The target is the HTH-type transcriptional activator HxlR from Hyphomicrobiales.

Target sequence: MQKIDLRKAPDAGTWQNEAGFWAKVEEAGANPECDIRRLLRVVLNRWAPLILLNLAQEPRRFGDLRRRIPTLSQKVMTQNLRALEDAGLVSRSVVDTSPPQVTYALEPESGPLIEHLMQIAAWANDYTADA

Starting minibinder sequence: SKARRRKIIPLIILLMRLGRNTLPKDQALEVLQFGARVFAAAMKDLSEGEEKMKEMLEFVEELVKDNPEALKKVEEIRKEFEQ

Structure prediction before any mutation:
């Protein structure tokens, strides 16, 4: 029963202007090193959405993230956390405990991304529940 | 239940956006974190998600209590949730 209303296509024809929007899409497709493609590799790879959604709930230690995503190797998790930190989406801090705890948290700038990831996750959940 | 879940998710996001648009960054982050926890609960157990949604509404209401325009938005979201 779901119908797509293409008359309300989000911003494809109205975002800034249509020519400008499609020029950006063409640039992204032609240049693997453009800022858009670099960022998308960081946030939309296999693991980054899961890491980000877990950090959205609360700051977490590395070991806690490992337990919540047990199929993700330590090496790959470290690589993803580093890339997210370098992109300004995640922060790393040391909590003064004994022994010291290293904690990861979302930067506020991640808010809009988290909203989108939540909608994607909800869509995927409904989609797979129907299958 | 799927219809209720499809209804609650947009309302969580509206509260998160309200926080981001009206509160200092640290408080906006607290609202985002609360919303992410409500989301996680709703995906696991809709009844728990709805209970936490009530708590989130009260939490955001207190944070924006001195902003009449934001309070109106919280009340609109509350009415939609309780419908």
């Amino acid at each position: 029963m779901q119908k797509i209303d293409l008359r309300k296509a989000p911003d494809a024809g109205t975002w800034q202007n249509e020519a400008g929007f499609w020029a950006k899409v063409e640039e992204a497709g032609a240049n693997p090193e453009c800022d858009i493609r670099r960022l998308l590799r960081v946030v939309l790879n296999r693991w980054a959405p899961l890491i980000l959604l877990n950090l959205a709930q609360e700051p977490r230690r590395f070991g806690d993230l490992r337990r919540r995503i047990p199929t993700l190797s330590q090496k790959v998790m470290t690589q993803n956390l580093r890339a997210l930190e370098d992109a300004g989406l995640v922060s790393r801090s040391v909590v003064d405990t004994s022994p010291p705890q290293v904690t990861y948290a979302l930067e506020p700038e991640s808010g809009p991304l988290i909203e989108h990831l939540m909608q994607i996750a909800a869509w995927a959940n409904d989609y797979t529940a129907d299958a | 239940s799927k219809a209720r879940r499809r209804k609650i998710i947009p309302l969580i996001i509206l509260l998160m956006r309200l926080g981001r648009n009206t509160l200092p960054k640290d408080q906006a982050l607290e609202v985002l974190q609360f919303g992410a926890r409500v989301f996680a609960a709703a995906m696991k157990d809709l009844s728990e998600g709805e209970e936490k949604m009530k708590e989130m509404l009260e939490f955001v209401e207190e944070l924006v209590k001195d902003n009449p325009e934001a309070l109106k938005k919280v009340e609109e979201i509350r009415k939609e949730f309780e419908q």

Every structure here is computed, and every verdict on binding is a prediction drawn from a modelled interface rather than a measurement.

Problem: The starting design is the reference, the best design so far, and each edit changes a binder residue. What does L32Y do in the binder's second helix?

Solution: The predicted effect is neutral, and the reference stays. L32 rests against target A56 and G111. Tyrosine keeps G111, gives up A56 and reaches E115, forming a hydrogen bond with it. The gain and the loss may roughly cancel.

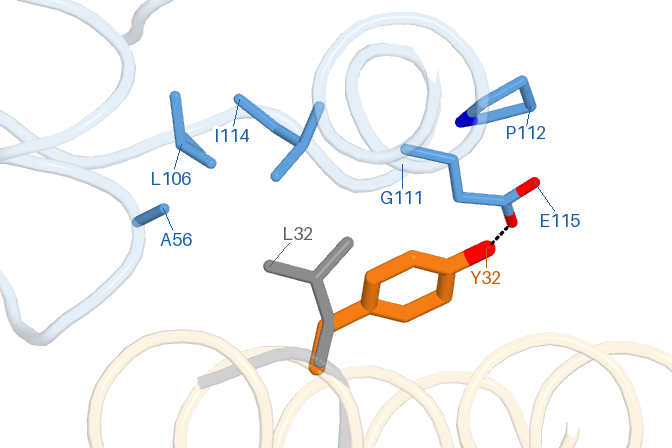
L32Y is shown near target A56, G111 and E115, with the old side chain in gray, the new one in orange and target residues in blue. Dashes in these pictures mark polar contacts in a single prediction; some don't hold up in repeat predictions, and the text doesn't count them.

Problem: How does K2H+R37I fare, with an edit in each of the binder's first two helices?

Solution: The calculation disfavors it. K2 lies against target D126 and forms a salt bridge with D130, whereas the shorter, mostly uncharged histidine only grazes D130. I37 still meets target Q57 but cannot donate arginine's hydrogen bond to its backbone. Binder R6 picks up a bridge to D130, while binder I13 loses contact with target E115. Either edit could be responsible.

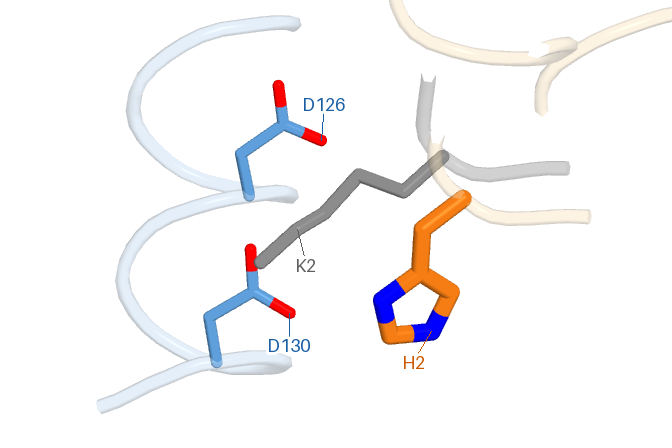
K2H is shown with target D126 and D130.

Problem: What happens with R6N+R37L, which replaces two binder arginines with uncharged residues?

Solution: The predicted effect is negative. N6 gains a hydrogen bond to target D126, which R6 only brushes, but L37 loses the bond to the target's Q57 backbone. Binder K25 and L32 also slip away from target P108 and A56, respectively. The missing backbone bond is a plausible cost, though the edits are not tested apart.

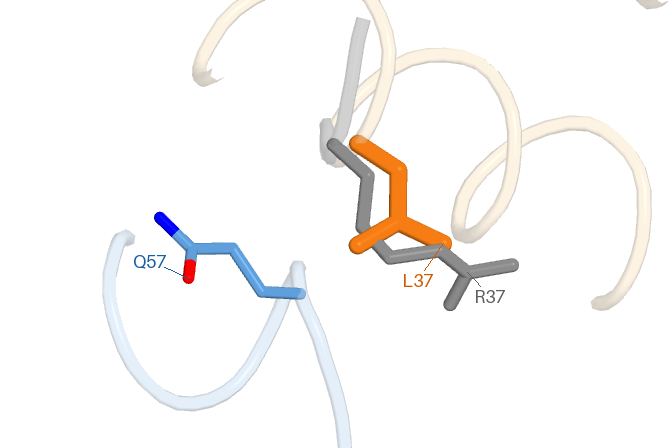
R37L appears beside target Q57.

Problem: Does K2R, at the start of the first helix, make a difference?

Solution: The calculation is indifferent, so K2 stays. Arginine preserves the contact with target D126 and the salt bridge to D130, and lies more closely along D130. Either long, positive side chain appears to suit this acidic patch.

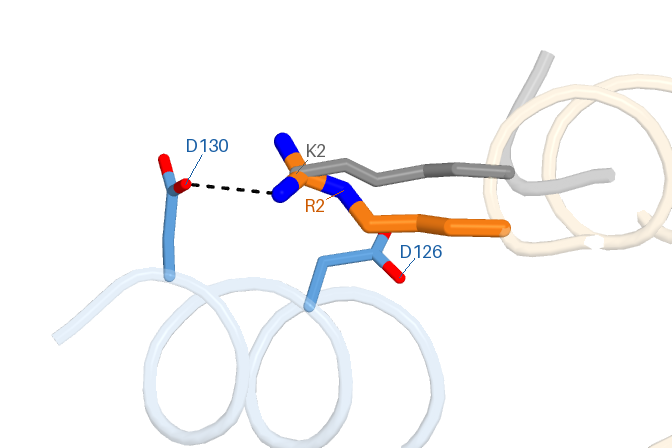
K2R is drawn with target D126 and D130.

Problem: What comes of A40L, a larger hydrophobic side chain in the second helix?

Solution: This candidate is disfavored by the calculation. A40 sits snugly against target Q57, yet leucine hardly reaches it. The likely reading is that alanine fits a close approach that a bulkier residue cannot maintain.

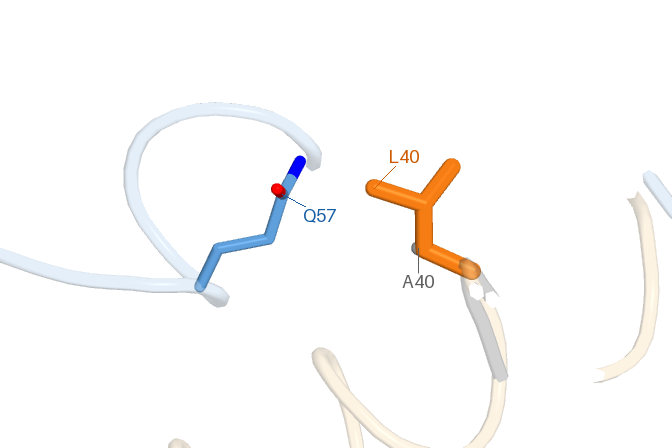
A40L is shown next to target Q57.

Problem: How does M16R, which adds a charge to the first helix, compare with the reference?

Solution: Its predicted effect is negative. M16 makes a hydrophobic contact with target M118. Arginine instead lies against target G111 and E115 and forms a salt bridge with E115, while binder R20 loses target P112 and binder L32 loses target A56. Binder R17 and R20 already pair with E115 in the reference, so another charge probably adds too little to repay the lost packing.

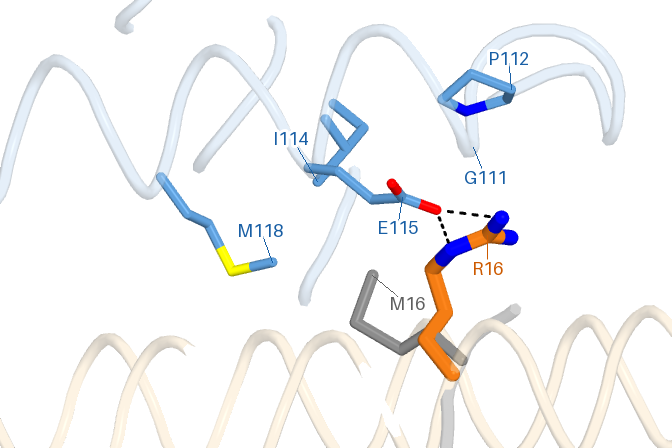
M16R is shown among target G111, P112, E115 and M118.

Problem: What is the effect of R17M, which removes a charge from the first helix?

Solution: The calculation strongly disfavors it. R17 both leans on target E115 and forms a salt bridge with it. Methionine is long and flexible but uncharged, and it makes only glancing contact. The binder also shifts on the target, suggesting that this bridge helps hold it in position.

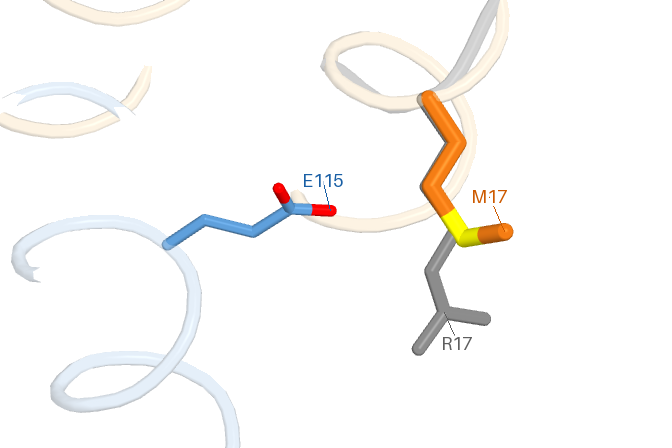
R17M is shown near target E115, with the reference overlaid on the candidate's pose.

Problem: What does G35V do in the middle of the second helix?

Solution: The predicted effect is strongly negative. G35 lies just within reach of target M118, and with valine there the calculation finds no reliable binding arrangement. A branched side chain may crowd a spot where the two proteins come close, although no dependable new contacts are available to confirm this.

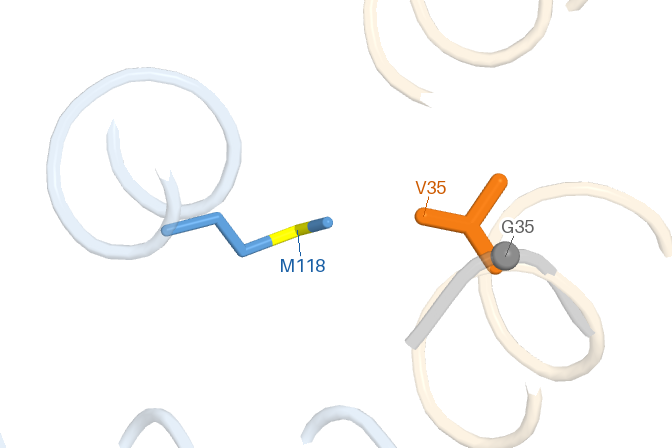
G35V is shown near target M118, with the candidate overlaid on the reference's pose.

Problem: How does I9V+Q33H compare, with a smaller side chain in the first helix and a ring in the second?

Solution: It is favored by the calculation and becomes the reference, so both edits carry forward. V9 keeps the contact that I9 makes with target A122. Q33 only skims target A56, Q57 and P59, whereas H33 settles against Q57 and hydrogen-bonds to the A56 backbone. Binder K25 loses its contact with target P108. The histidine's new bond is a plausible source of the gain, but neither edit is tested alone.

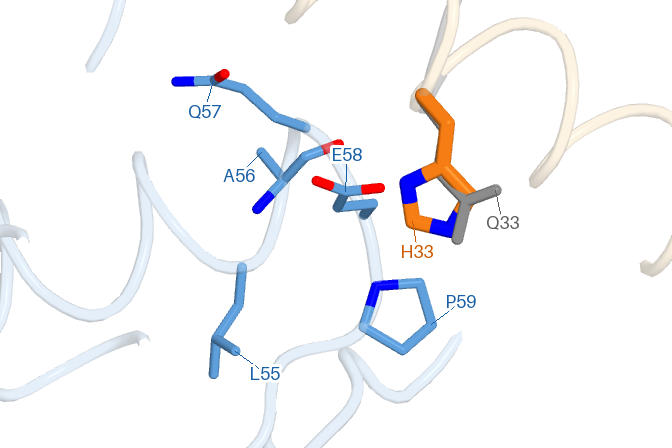
Q33H is drawn beside target A56, Q57, E58 and P59.

Problem: What happens when R17Y puts an aromatic side chain opposite target E115?

Solution: The predicted effect is negative. The salt bridge disappears, and tyrosine scarcely meets E115 despite having a hydroxyl that could bond to it. Together with R17M, this suggests that the position needs positive charge as well as reach.

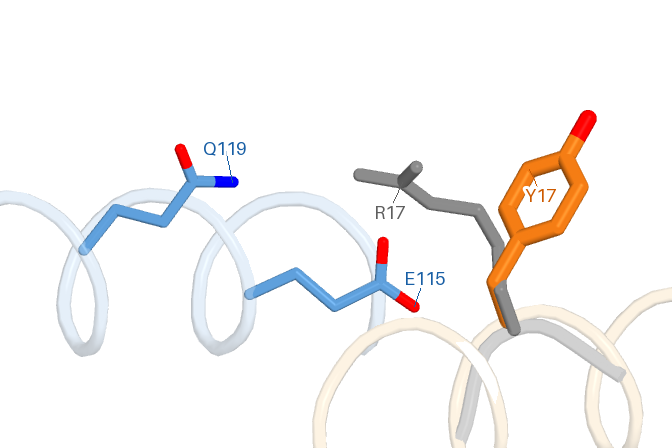
R17Y is shown with target E115 and Q119.

Problem: How does R37Y+A40P fare, changing two binder residues that face target Q57?

Solution: The calculation disfavors the pair. Both new residues make only faint contact with Q57, and the hydrogen bond from position 37 to its backbone is gone. Proline also tends to disrupt a helix. Elsewhere, binder K25 gains contact with target P108 and a salt bridge to E109, and binder L32 meets target I114, but these apparently do not make up for the looser hold on Q57.

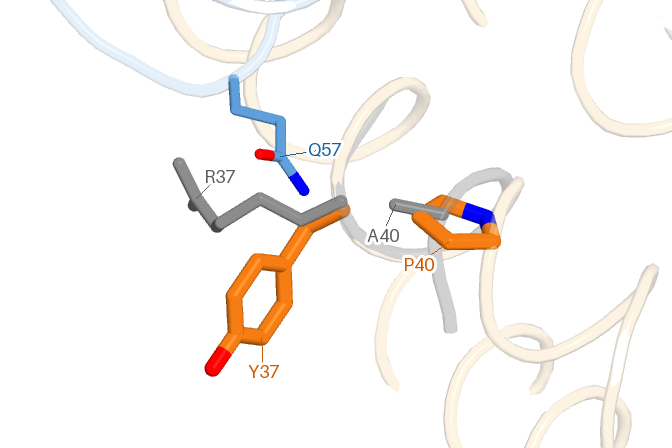
R37Y and A40P are shown with target Q57.

Problem: What follows from R6Y+N21V, both in the first helix?

Solution: The predicted effect is strongly negative. R6 has only a light contact with target D126, Y6 has no lasting one, and position 21 has none before or after. Even so, the binder moves: K2 pulls away from target D126, L32 from target G111, and R37 loses its bond to the target's Q57 backbone. The contacts at the edited positions do not explain so large a change.

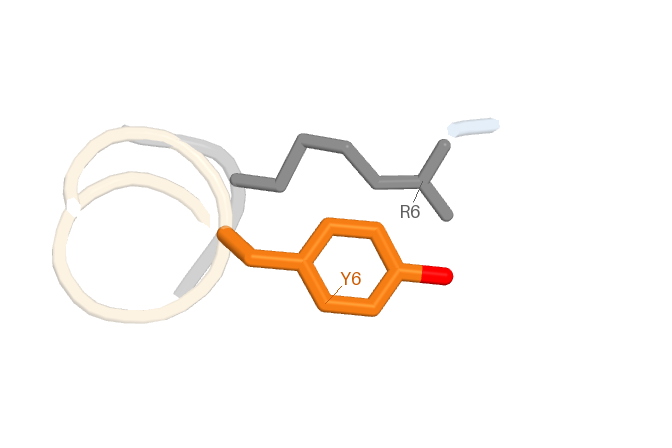
R6Y is shown with the reference overlaid on the candidate's pose and no target residue near enough to draw.

Problem: What does L32Y do now that the reference carries V9 and H33?

Solution: This time the predicted effect is positive, and the candidate becomes the reference. As before, tyrosine trades target A56 for contact and a hydrogen bond with E115, while keeping G111. In addition, binder I12 meets target M118 and binder K25 returns to target P108. One possible reason for the different outcome is that H33 now holds A56, making leucine's contact there easier to spare. An edit's value can depend on the sequence around it.

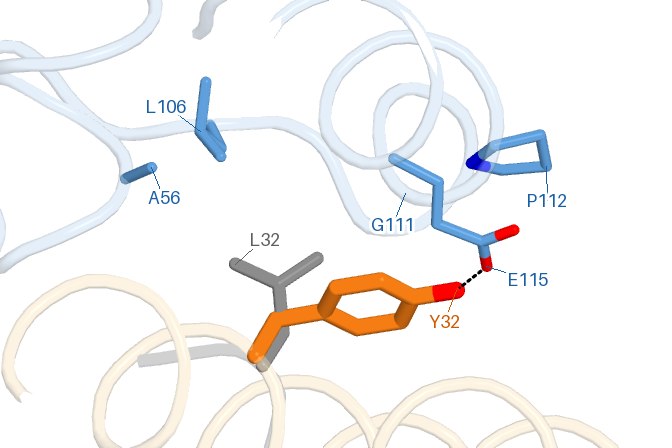
L32Y is shown among target A56, G111, P112 and E115.

Problem: How does H33L, a nonpolar replacement in the second helix, affect the design?

Solution: It is heavily disfavored by the calculation, which can no longer place the binder with confidence. In the reference, H33 hydrogen-bonds to the target's A56 backbone and rests against Q57 and E58. Leucine cannot make that bond. Since the earlier glutamine still allows a defined complex, this site seems to prefer a polar side chain, with histidine making the closer contacts.

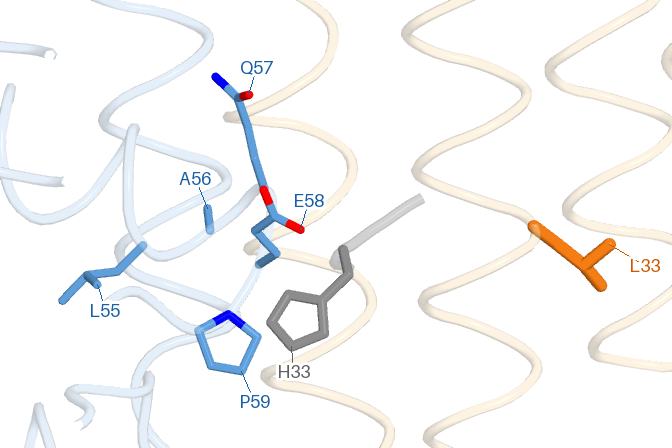
H33L is shown near target A56, Q57 and E58, with the candidate overlaid on the reference's pose.

Problem: What is the result of R17I+Y32W, which alters two binder partners of target E115?

Solution: The predicted effect is strongly negative. W32 keeps a hydrogen bond to E115 and spreads over target P108, G111 and P112, but I17 loses the salt bridge and nearly all contact. Binder M16 and R20 close in on E115, while binder I12 loses target M118 and binder H33 loses target E58. The earlier edits at 17 make the missing arginine the likelier cause, leaving tryptophan's own effect unknown.

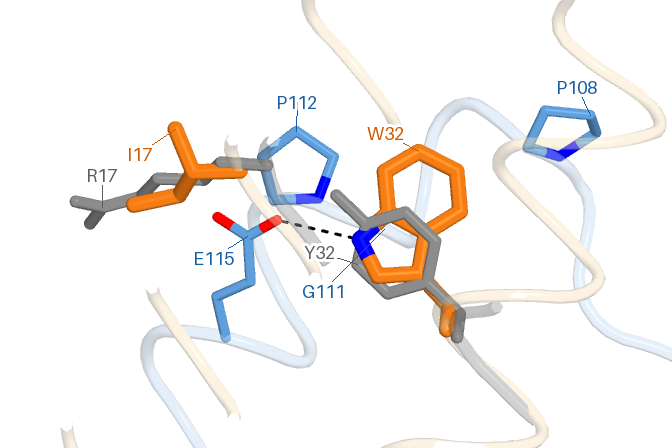
R17I and Y32W are drawn with target P108, G111, P112 and E115.

Problem: What does K25Y+A36Q do to the second helix's fit?

Solution: The calculation strongly disfavors it and yields no trustworthy complex. In the reference, K25 lies against target P108 and forms a salt bridge with E109, while A36 nestles against target A56 and Q57. Tyrosine removes the charge, and glutamine adds bulk in what looks like a tight space. Either change, or both, could account for the result.

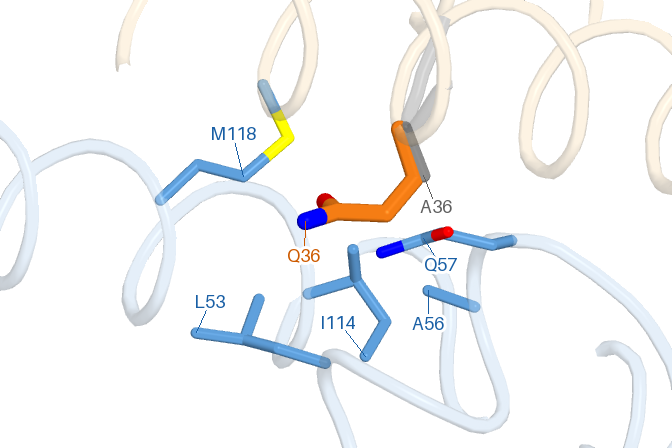
A36Q is shown near target A56, Q57 and M118, with the candidate overlaid on the reference's pose.

Problem: How does M16N+R37N fare, placing a short polar side chain in each of the first two helices?

Solution: Its predicted effect is strongly negative. N37 keeps the contact with target Q57 and the bond to its backbone, and adds a hydrogen bond to its side chain. N16, however, only brushes target E115 and M118, and binder R17 no longer lies closely against E115. Losing methionine's hydrophobic contact is a likely cost, consistent with M16R, though the loss of charge at 37 may also matter.

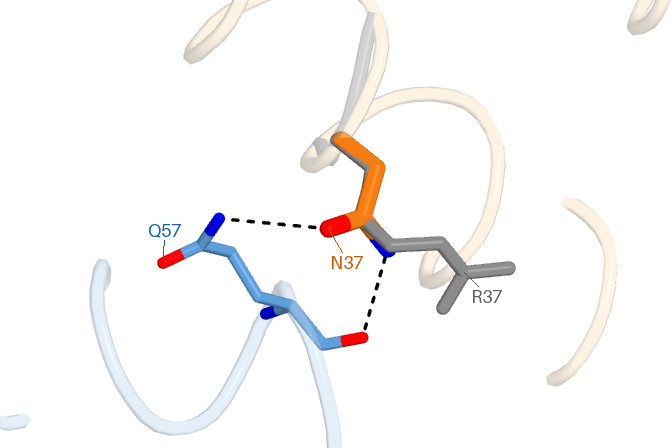
R37N is shown beside target Q57.

The best design overall carries I9V+L32Y+Q33H, and the calculation favors it by a large margin over the start, with a confidently predicted interface.

Final sequence: SKARRRKIVPLIILLMRLGRNTLPKDQALEVYHFGARVFAAAMKDLSEGEEKMKEMLEFVEELVKDNPEALKKVEEIRKEFEQ

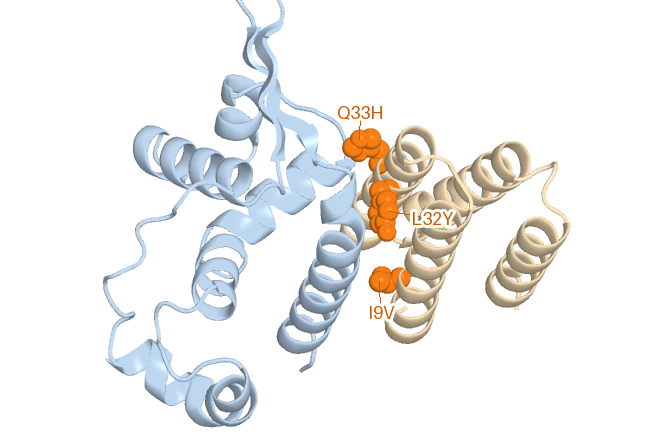
The final complex is shown with the target in pale blue, the binder in pale orange and the side chains that differ from the start as orange spheres.

For this target, the predictions favor positive side chains facing its acidic residues. Binder R17 has the clearest support, pairing with target E115 alongside binder R20. Lysine or arginine at binder position 2 suits target D130. In the final model, binder R5 and R6 also bridge to target D126 and binder K25 to target E109, though none of these is tested alone.

The predictions also favor a hydrophobic face against the target's helix around M118 and A122, supplied by binder V9, I12, I13, M16, F39 and M43. Nearby, tyrosine at binder position 32 offers both packing and a hydrogen bond to target E115, and is favored once V9 and H33 are present. At target A56 and Q57, the preferred designs donate hydrogen bonds to the backbone from binder H33 and R37, and keep the neighboring G35, A36 and A40 small.

The changes to avoid, according to the calculation, are removing the charge at binder position 17, replacing M16 with a polar or charged residue, putting leucine at 33, and adding bulk at 35 or 40. Replacements at 36 and 37 call for caution too, although they are disfavored only in combination with other edits. A new hydrogen bond or salt bridge is not enough to earn a better prediction when the surrounding fit suffers.